User: The target is the bacterial Nudix hydrolase DR_0079, with this sequence: MELFDLYDDERNFTGETIERGKPLPENRYHLVIHICIFGSDGKMLIQQRQPFKKGFPDKWDISVGGSAVAGENSRQAASRELYEELGISHDFSHDRPMLTVHFERGFDDVYVIHKDIPISELKLQPEEVQAAKWADRDEIYSLIDSGAFIPYYKSFIDMLFNYRIKRGNFSKE

The starting minibinder is: SPLGNSPRARAYAAELLAMDPDDTLKAYKLIQKMSDDDLRSTIAVLADDEGDHALQLKRTMSIVLAKRAAQ

Here is the predicted structure of the unmutated complex.
């Protein structure tokens, strides 16, 4: 049984938990993380979700995503999900999210990391991930257009690629 | 539906529905072994079942059929 910590609308821990799959109570939020992995060639590692996933089955997605379990902070959840889904170890102690998306039912901390790893060295979690590949921005846009990628706004994908270079909202200083 | 009355399709539907709905990999392994005709017939058995587990199973079976057709 997997439990999630619940937060209020200011992201304060409430002391309450909920089981995975249960509807969130009113004015209660959970923590999600995402990780974008960029190689030295500027491509993003993307994953294909299993066809039996409840959400967005069979779609391509950014590198890693998942819910923080009860007792985890954001960095701990990112480290655990990265290892579970792709078999990659990374020390998040010096990372902080590039952005946090406040979505209807929670907070989504989005990390950007840089790592070159051959696809053959990944250890894909059979419950979550069917395939992985390195993709540039145009390939991801094409997958979105065909319906094969989770339908993120293209502007969001564009923003993630800009973040491989620098933090913040400005293209120049 | 008349297509949903096959004894073999009803047996597959019963087996899939009896699985833990959270053990989606186990269900998928069975689905991958089913013929296209068995998949179509089993979807038909479940056609009027609007429960979350049946909806998920129908969607997975439909995706497997679509992927096979694209090969």
């Amino acid at each position: 049984m997997e439990l999630f910590d619940l937060y209020d609308d200011e992201r304060n821990f409430t002391g309450e938990t909920i089981e995975r799959g249960k509807p969130l109570p009113e004015n209660r939020y959970h923590l999600v993380i995402h990780i974008c992995i960029f190689g030295s060639d500027g491509k993003m590692l993307i994953q294909q979700r299993q066809p039996f996933k409840k959400g967005f089955p069979d779609k391509w997605d950014i590198s890693v995503g998942g819910s923080a379990v009860a007792g985890e902070n954001s960095r701990q959840a990112a480290s655990r999900e990265l290892y579970e889904e792709l078999g990659i170890s990374h020390d998040f102690s010096h990372d902080r999210p590039m952005l946090t998306v406040h979505f209807e039912r929670g907070f989504d901390d989005v990390y950007v990391i840089h790592k070159d790893i051959p696809i053959s060295e990944l250890k894909l979690q059979p419950e979550e991930v069917q395939a992985a590949k390195w993709a540039d921005r145009d390939e991801i846009y094409s997958l979105i257009d065909s319906g094969a990628f989770i339908p993120y706004y293209k502007s969001f994908i564009d923003m993630l690629f800009n973040y491989r270079i620098k933090r913040g909202n400005f293209s120049k200083e | 539906s008349p297509l949903g009355n096959s004894p073999r399709a009803r047996a597959y539907a019963a087996e899939l529905l009896a699985m833990d709905p959270d053990d989606t990999l186990k269900a998928y392994k069975l689905i991958q072994k089913m013929s296209d005709d068995d998949l179509r017939s089993t979807i038909a058995v479940l056609a009027d079942d609007e429960g979350d587990h049946a909806l998920q199973l129908k969607r997975t079976m439909s995706i497997v059929l679509a992927k096979r057709a694209a090969q």

Every structure and binding outcome here is predicted by computation rather than measured.

The first candidate is K67P. In the binder's fourth helix, Lys67 rests against the target's Asp58 and forms a salt bridge with it. What happens?

Reply: This is expected to hurt badly, and no reliable binding pose emerges. Proline removes the charge and tends to disrupt helices, so either effect could be responsible. The starting sequence remains the working design.

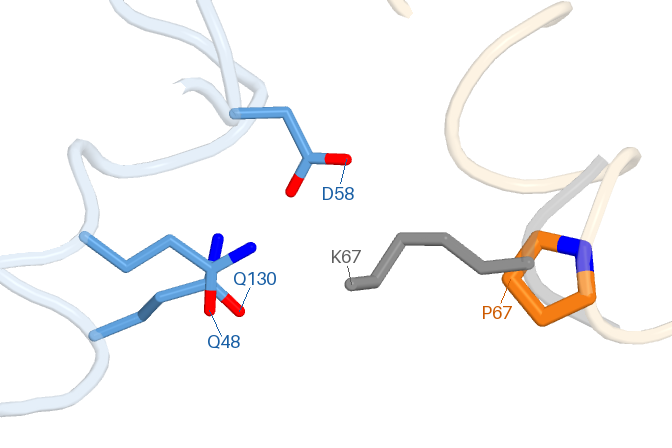
K67P near the target's Gln48, Asp58 and Gln130, with the old side chain gray, the new one orange and target residues blue. Here and below, any dashes link polar atoms that lie close in one sampled model; a bond that most other predictions lack is treated as absent in the text.

User: What about I63V? Ile63, on the same helix, lies against the target's Pro51, Pro57 and Asp58.

Reply: The mutation is expected to hurt. Valine reaches the same residues, and the binder's Lys67 now touches Pro51, but a side chain one carbon smaller probably fills this spot less well.

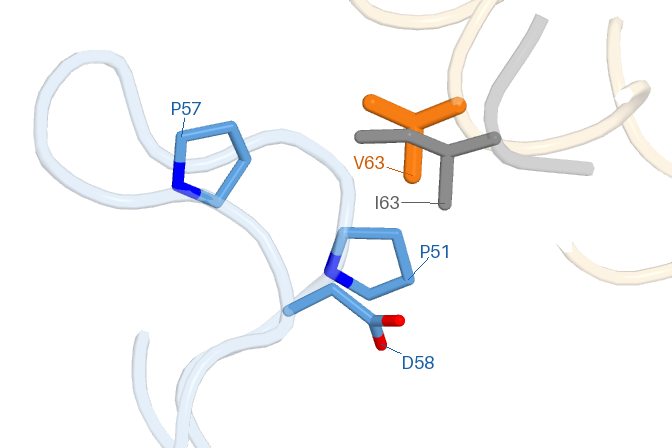
I63V beside the target's Pro51, Pro57 and Asp58.

User: And T60I, where the binder's Thr60 meets the target's Phe52?

Reply: Expect it to hurt. Isoleucine still touches Phe52, but the binder's Gln56 and Arg59 lose their hydrogen bonds to the target backbone, and Arg59 leaves Pro57. The extra bulk may nudge the helix out of place.

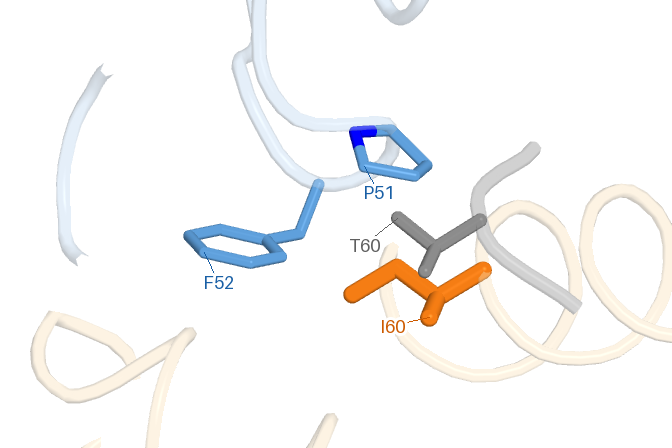
T60I with the target's Pro51 and Phe52.

User: Suppose Y28D, R59G and I63L come together. Tyr28, in the second helix, covers the target's Pro51 and Phe52. Arg59 touches Pro57 and hydrogen-bonds to the Lys54 backbone, while Ile63 sits on Pro51, Pro57 and Asp58.

Reply: This candidate is expected to hurt severely, with no dependable pose. Losing an aromatic ring, putting glycine in a helix and reshaping a packing residue could each contribute, but their effects cannot be separated.

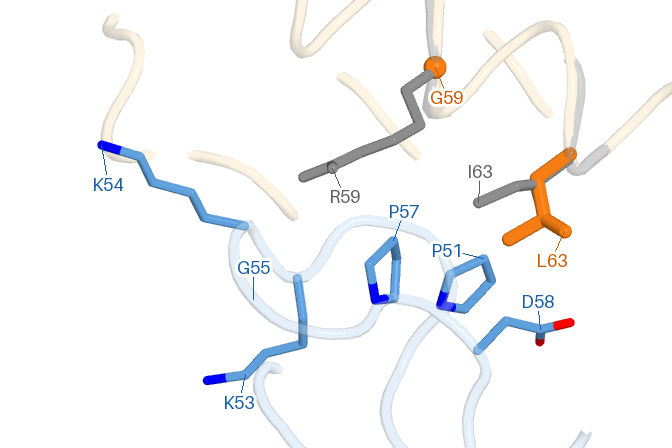
I63L and R59G, overlaid on the working design's pose, near the target's Pro51, Lys53, Lys54, Gly55, Pro57 and Asp58.

User: How does K67R fare, with arginine replacing the lysine paired with the target's Asp58?

Reply: It is expected to hurt greatly, and the binder has no convincing placement. Positive charge alone is evidently insufficient. Arginine's broader tip may fit poorly, though there are no trustworthy contacts to confirm that.

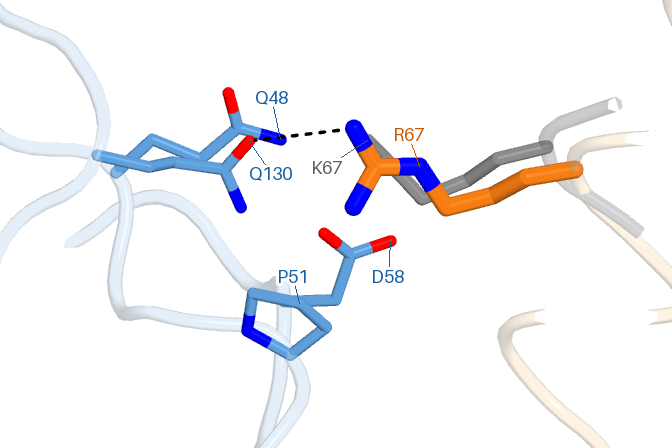
K67R among the target's Gln48, Pro51, Asp58 and Gln130.

User: Take Y28L, T60L and I63H. The original residues share the target's Pro51 and Phe52 between them, with Ile63 also reaching Pro57 and Asp58.

Reply: Together they are expected to hurt a great deal, leaving the pose uncertain. Reshaping so much of the packing surface may spoil the fit, but no single mutation can be blamed.

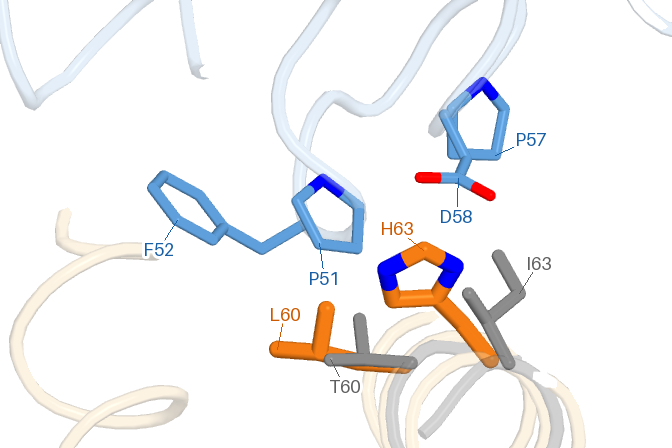
I63H and T60L, placed on the working design's pose, with the target's Pro51, Phe52, Pro57 and Asp58.

User: What does K67Q do in place of the lysine that bridges to the target's Asp58?

Reply: It is expected to hurt, though less than proline or arginine. Glutamine hydrogen-bonds to the target's Asp58 and Gln130, and the binder's Gln56 gains contact with Lys54. These apparently cannot replace the salt bridge.

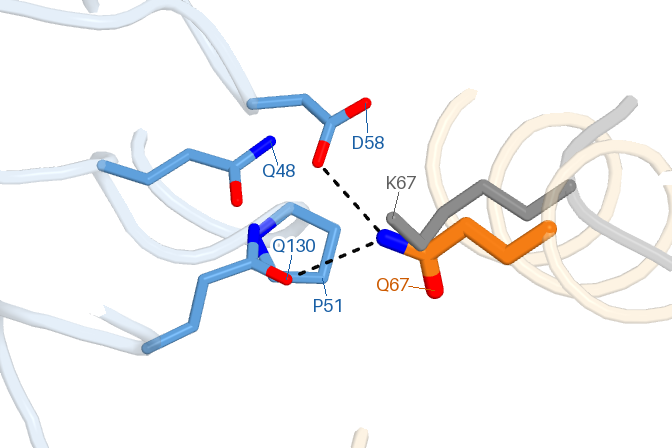
K67Q near the target's Gln48, Pro51, Asp58 and Gln130.

User: Now T24P. Thr24, at the start of the second helix, leans on the target's Phe52.

Reply: This one is expected to help, and it becomes the working design. Proline touches the same Phe52, so the contacts alone do not explain the gain. It often suits a helix's first turn, and may steady it while offering a nonpolar ring to the phenylalanine.

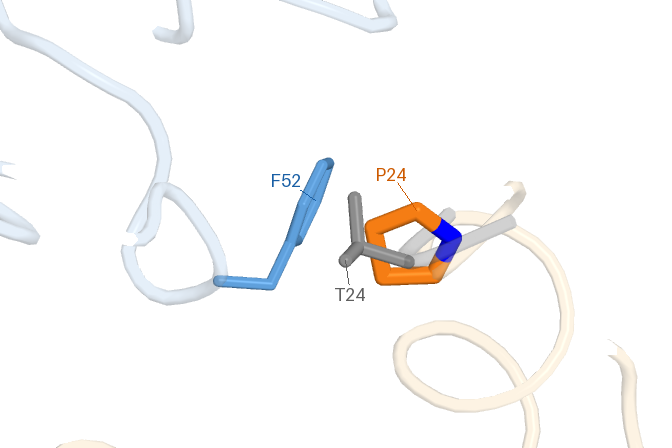
T24P against the target's Phe52.

User: What of Q56K? Gln56, in the fourth helix, hydrogen-bonds to the backbone of the target's Phe52.

Reply: Lysine here is expected to hurt. The hydrogen bond disappears, and the new side chain lies against the target's Lys54, where the like charges probably repel.

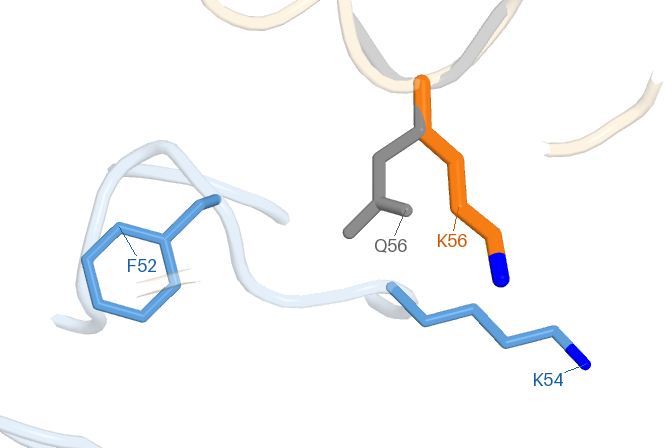
Q56K with the target's Phe52 and Lys54.

User: Consider P24I, Y28R and I63R. Pro24 touches the target's Phe52, Tyr28 touches Pro51 and Phe52, and Ile63 touches Pro51, Pro57 and Asp58.

Reply: The combination is expected to hurt heavily, and no credible pose is found. Arginines may be ill suited to this largely nonpolar patch, although the proline is lost at the same time.

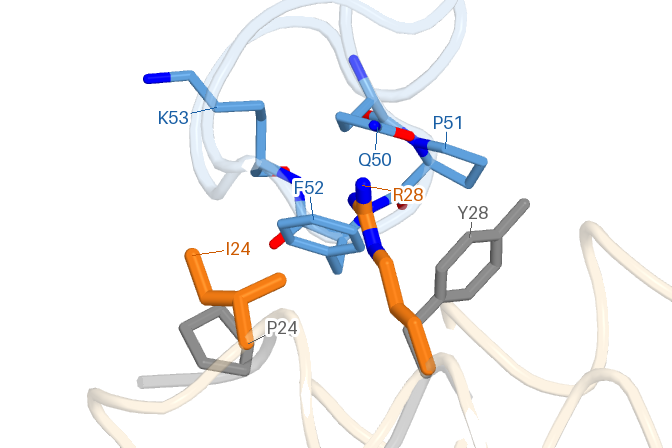
Y28R and P24I, superimposed on the working design's pose, beside the target's Gln50, Pro51, Phe52 and Lys53.

User: And Q56H, replacing the glutamine that bonds to the target's Phe52 backbone?

Reply: Histidine is expected to help, and it joins Pro24 in the working design. It keeps the hydrogen bond and also rests against the target's Lys54. Being mostly uncharged, it can probably do so without the repulsion lysine would face.

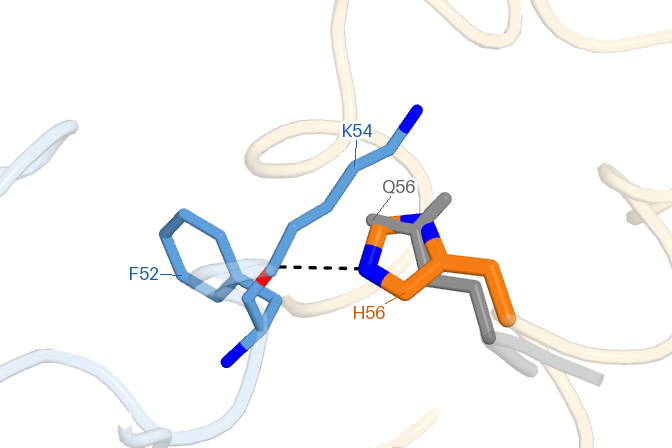
Q56H next to the target's Phe52 and Lys54.

User: How about L25M? Leu25, in the second helix, spans the target's Phe52, Pro126 and Glu127.

Reply: Little change is expected, so the working design keeps leucine. Methionine, similarly hydrophobic, covers the same residues. The binder's Arg59 loses a hydrogen bond to the Lys53 backbone that it makes in the working design, at no evident cost.

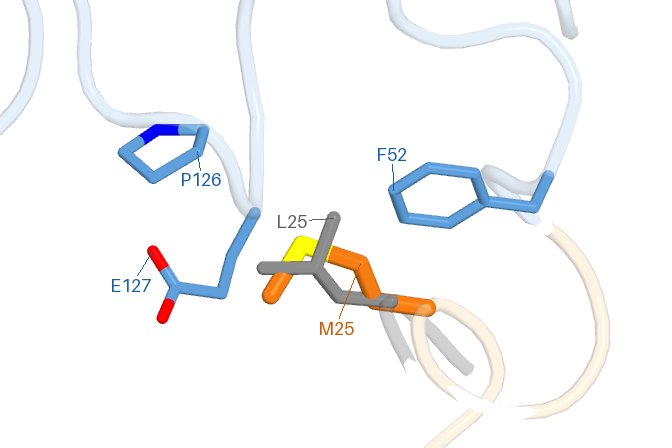
L25M with the target's Phe52, Pro126 and Glu127.

User: Try P24Y, I63L and K67Y. Pro24 meets the target's Phe52, and Ile63 meets Pro51, Pro57 and Asp58. Lys67 currently touches Pro51, pairs with Asp58 and hydrogen-bonds to Gln130.

Reply: They are expected to hurt sharply, with no well-defined pose. Losing Lys67 is a plausible cause, given the single mutations there, but the other changes may matter too.

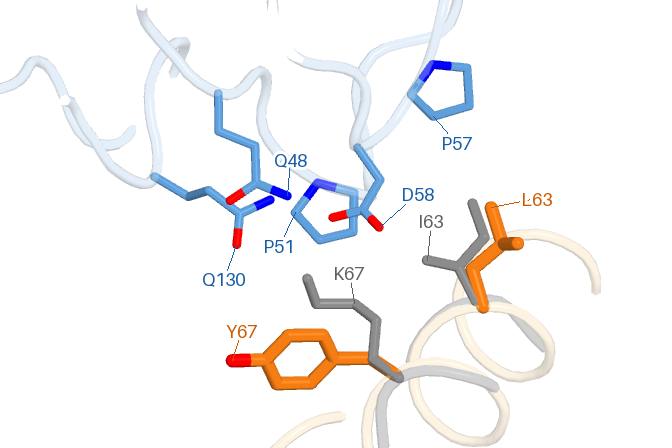
K67Y and I63L, laid over the working design's pose, near the target's Gln48, Pro51, Pro57, Asp58 and Gln130.

User: What about P24T, L25Y and R59Q? Pro24 and Leu25 share the target's Phe52, with Leu25 extending to Pro126 and Glu127. Arg59 lies along Lys54 and Pro57 and bonds to the backbone of Lys53 and Lys54.

Reply: Overall this is expected to make little difference, and the working design stands. Tyr25 keeps leucine's partners, while Gln59 retains only Pro57. Thr24 touches Phe52 and Lys54 and hydrogen-bonds to the Phe52 backbone. The target's Lys54 also gains a hydrogen bond from the binder's Pro21 backbone and a salt bridge with its Asp22. Gains and losses may cancel.

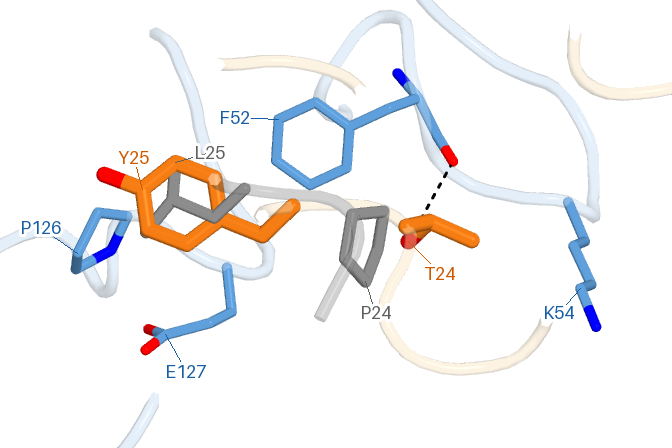
L25Y and P24T with the target's Phe52, Lys54, Pro126 and Glu127.

User: What does S35T do? Ser35 sits in a binder loop with no lasting target contact.

Reply: It is expected neither to help nor to hurt, and is not carried forward. Threonine makes no stable contact either, which fits a conservative change away from the interface.

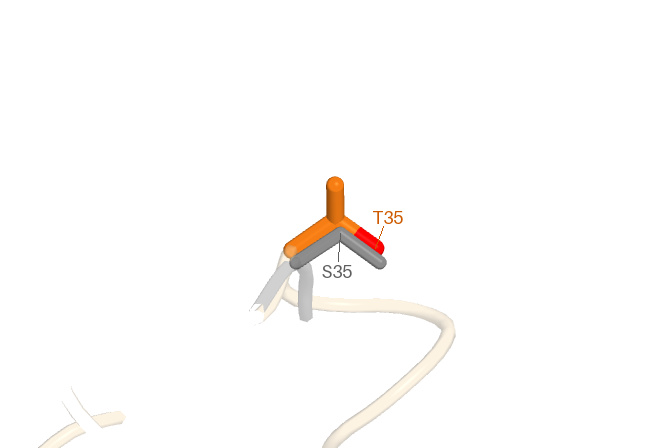
S35T, with no target residue near enough to draw.

User: Take L25M, E50D and R59Q. Leu25 lies on the target's Phe52, Pro126 and Glu127, and the binder's Glu50 is in a loop without persistent target contact. Arg59 touches Lys54 and Pro57 and bonds to the Lys53 and Lys54 backbone.

Reply: This set is expected to help, and all three enter the working design. Met25 keeps the same partners, and Asp50 still makes no steady contact. Gln59 preserves the backbone bonds and touches Pro57, while the binder's Lys67 loses its bond to Gln130. Removing a positive charge near the target's lysines may be useful, but that is uncertain: R59Q is never tested alone, and its earlier combination was neutral.

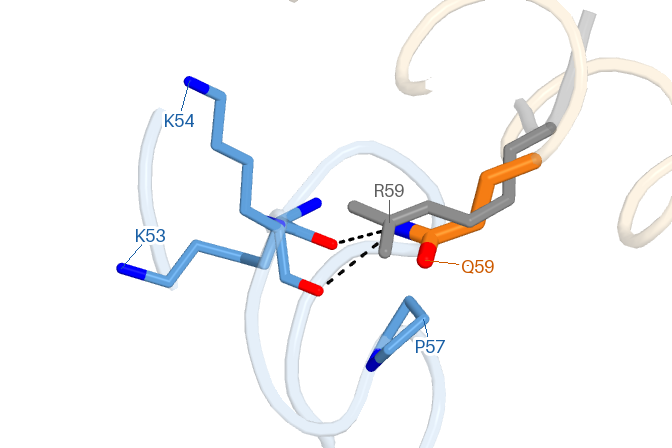
R59Q beside the target's Lys53, Lys54 and Pro57.

User: Which design is best overall, and what does this target want from a binder?

Reply: The best carries T24P, L25M, E50D, Q56H and R59Q. It is predicted to bind far better than the start, with a confidently modelled interface: SPLGNSPRARAYAAELLAMDPDDPMKAYKLIQKMSDDDLRSTIAVLADDDGDHALHLKQTMSIVLAKRAAQ

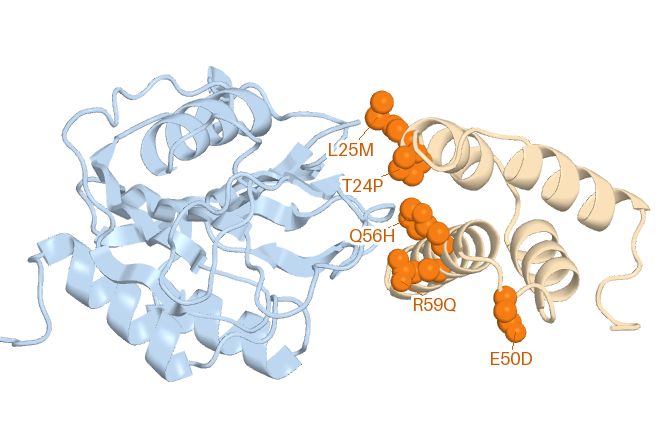
The whole final complex, with the target pale blue, the binder pale orange and side chains that differ from the start as orange spheres.

The predictions favor close packing around the target's Pro51, Phe52 and Pro57. On the binder, that means proline at 24, a hydrophobic residue such as leucine or methionine at 25, compact threonine at 60 and isoleucine at 63. Tyr28 seems worth keeping, although it is only replaced in combinations.

Around that patch, they favor hydrogen bonds to the target's loop backbone, from histidine at 56 and glutamine or arginine at 59, plus lysine at 67 paired with the target's Asp58. They argue against replacing that lysine, even with arginine, and against placing lysine at 56 beside the target's Lys54, enlarging Thr60, shrinking Ile63 or changing Tyr28 and Ile63 together.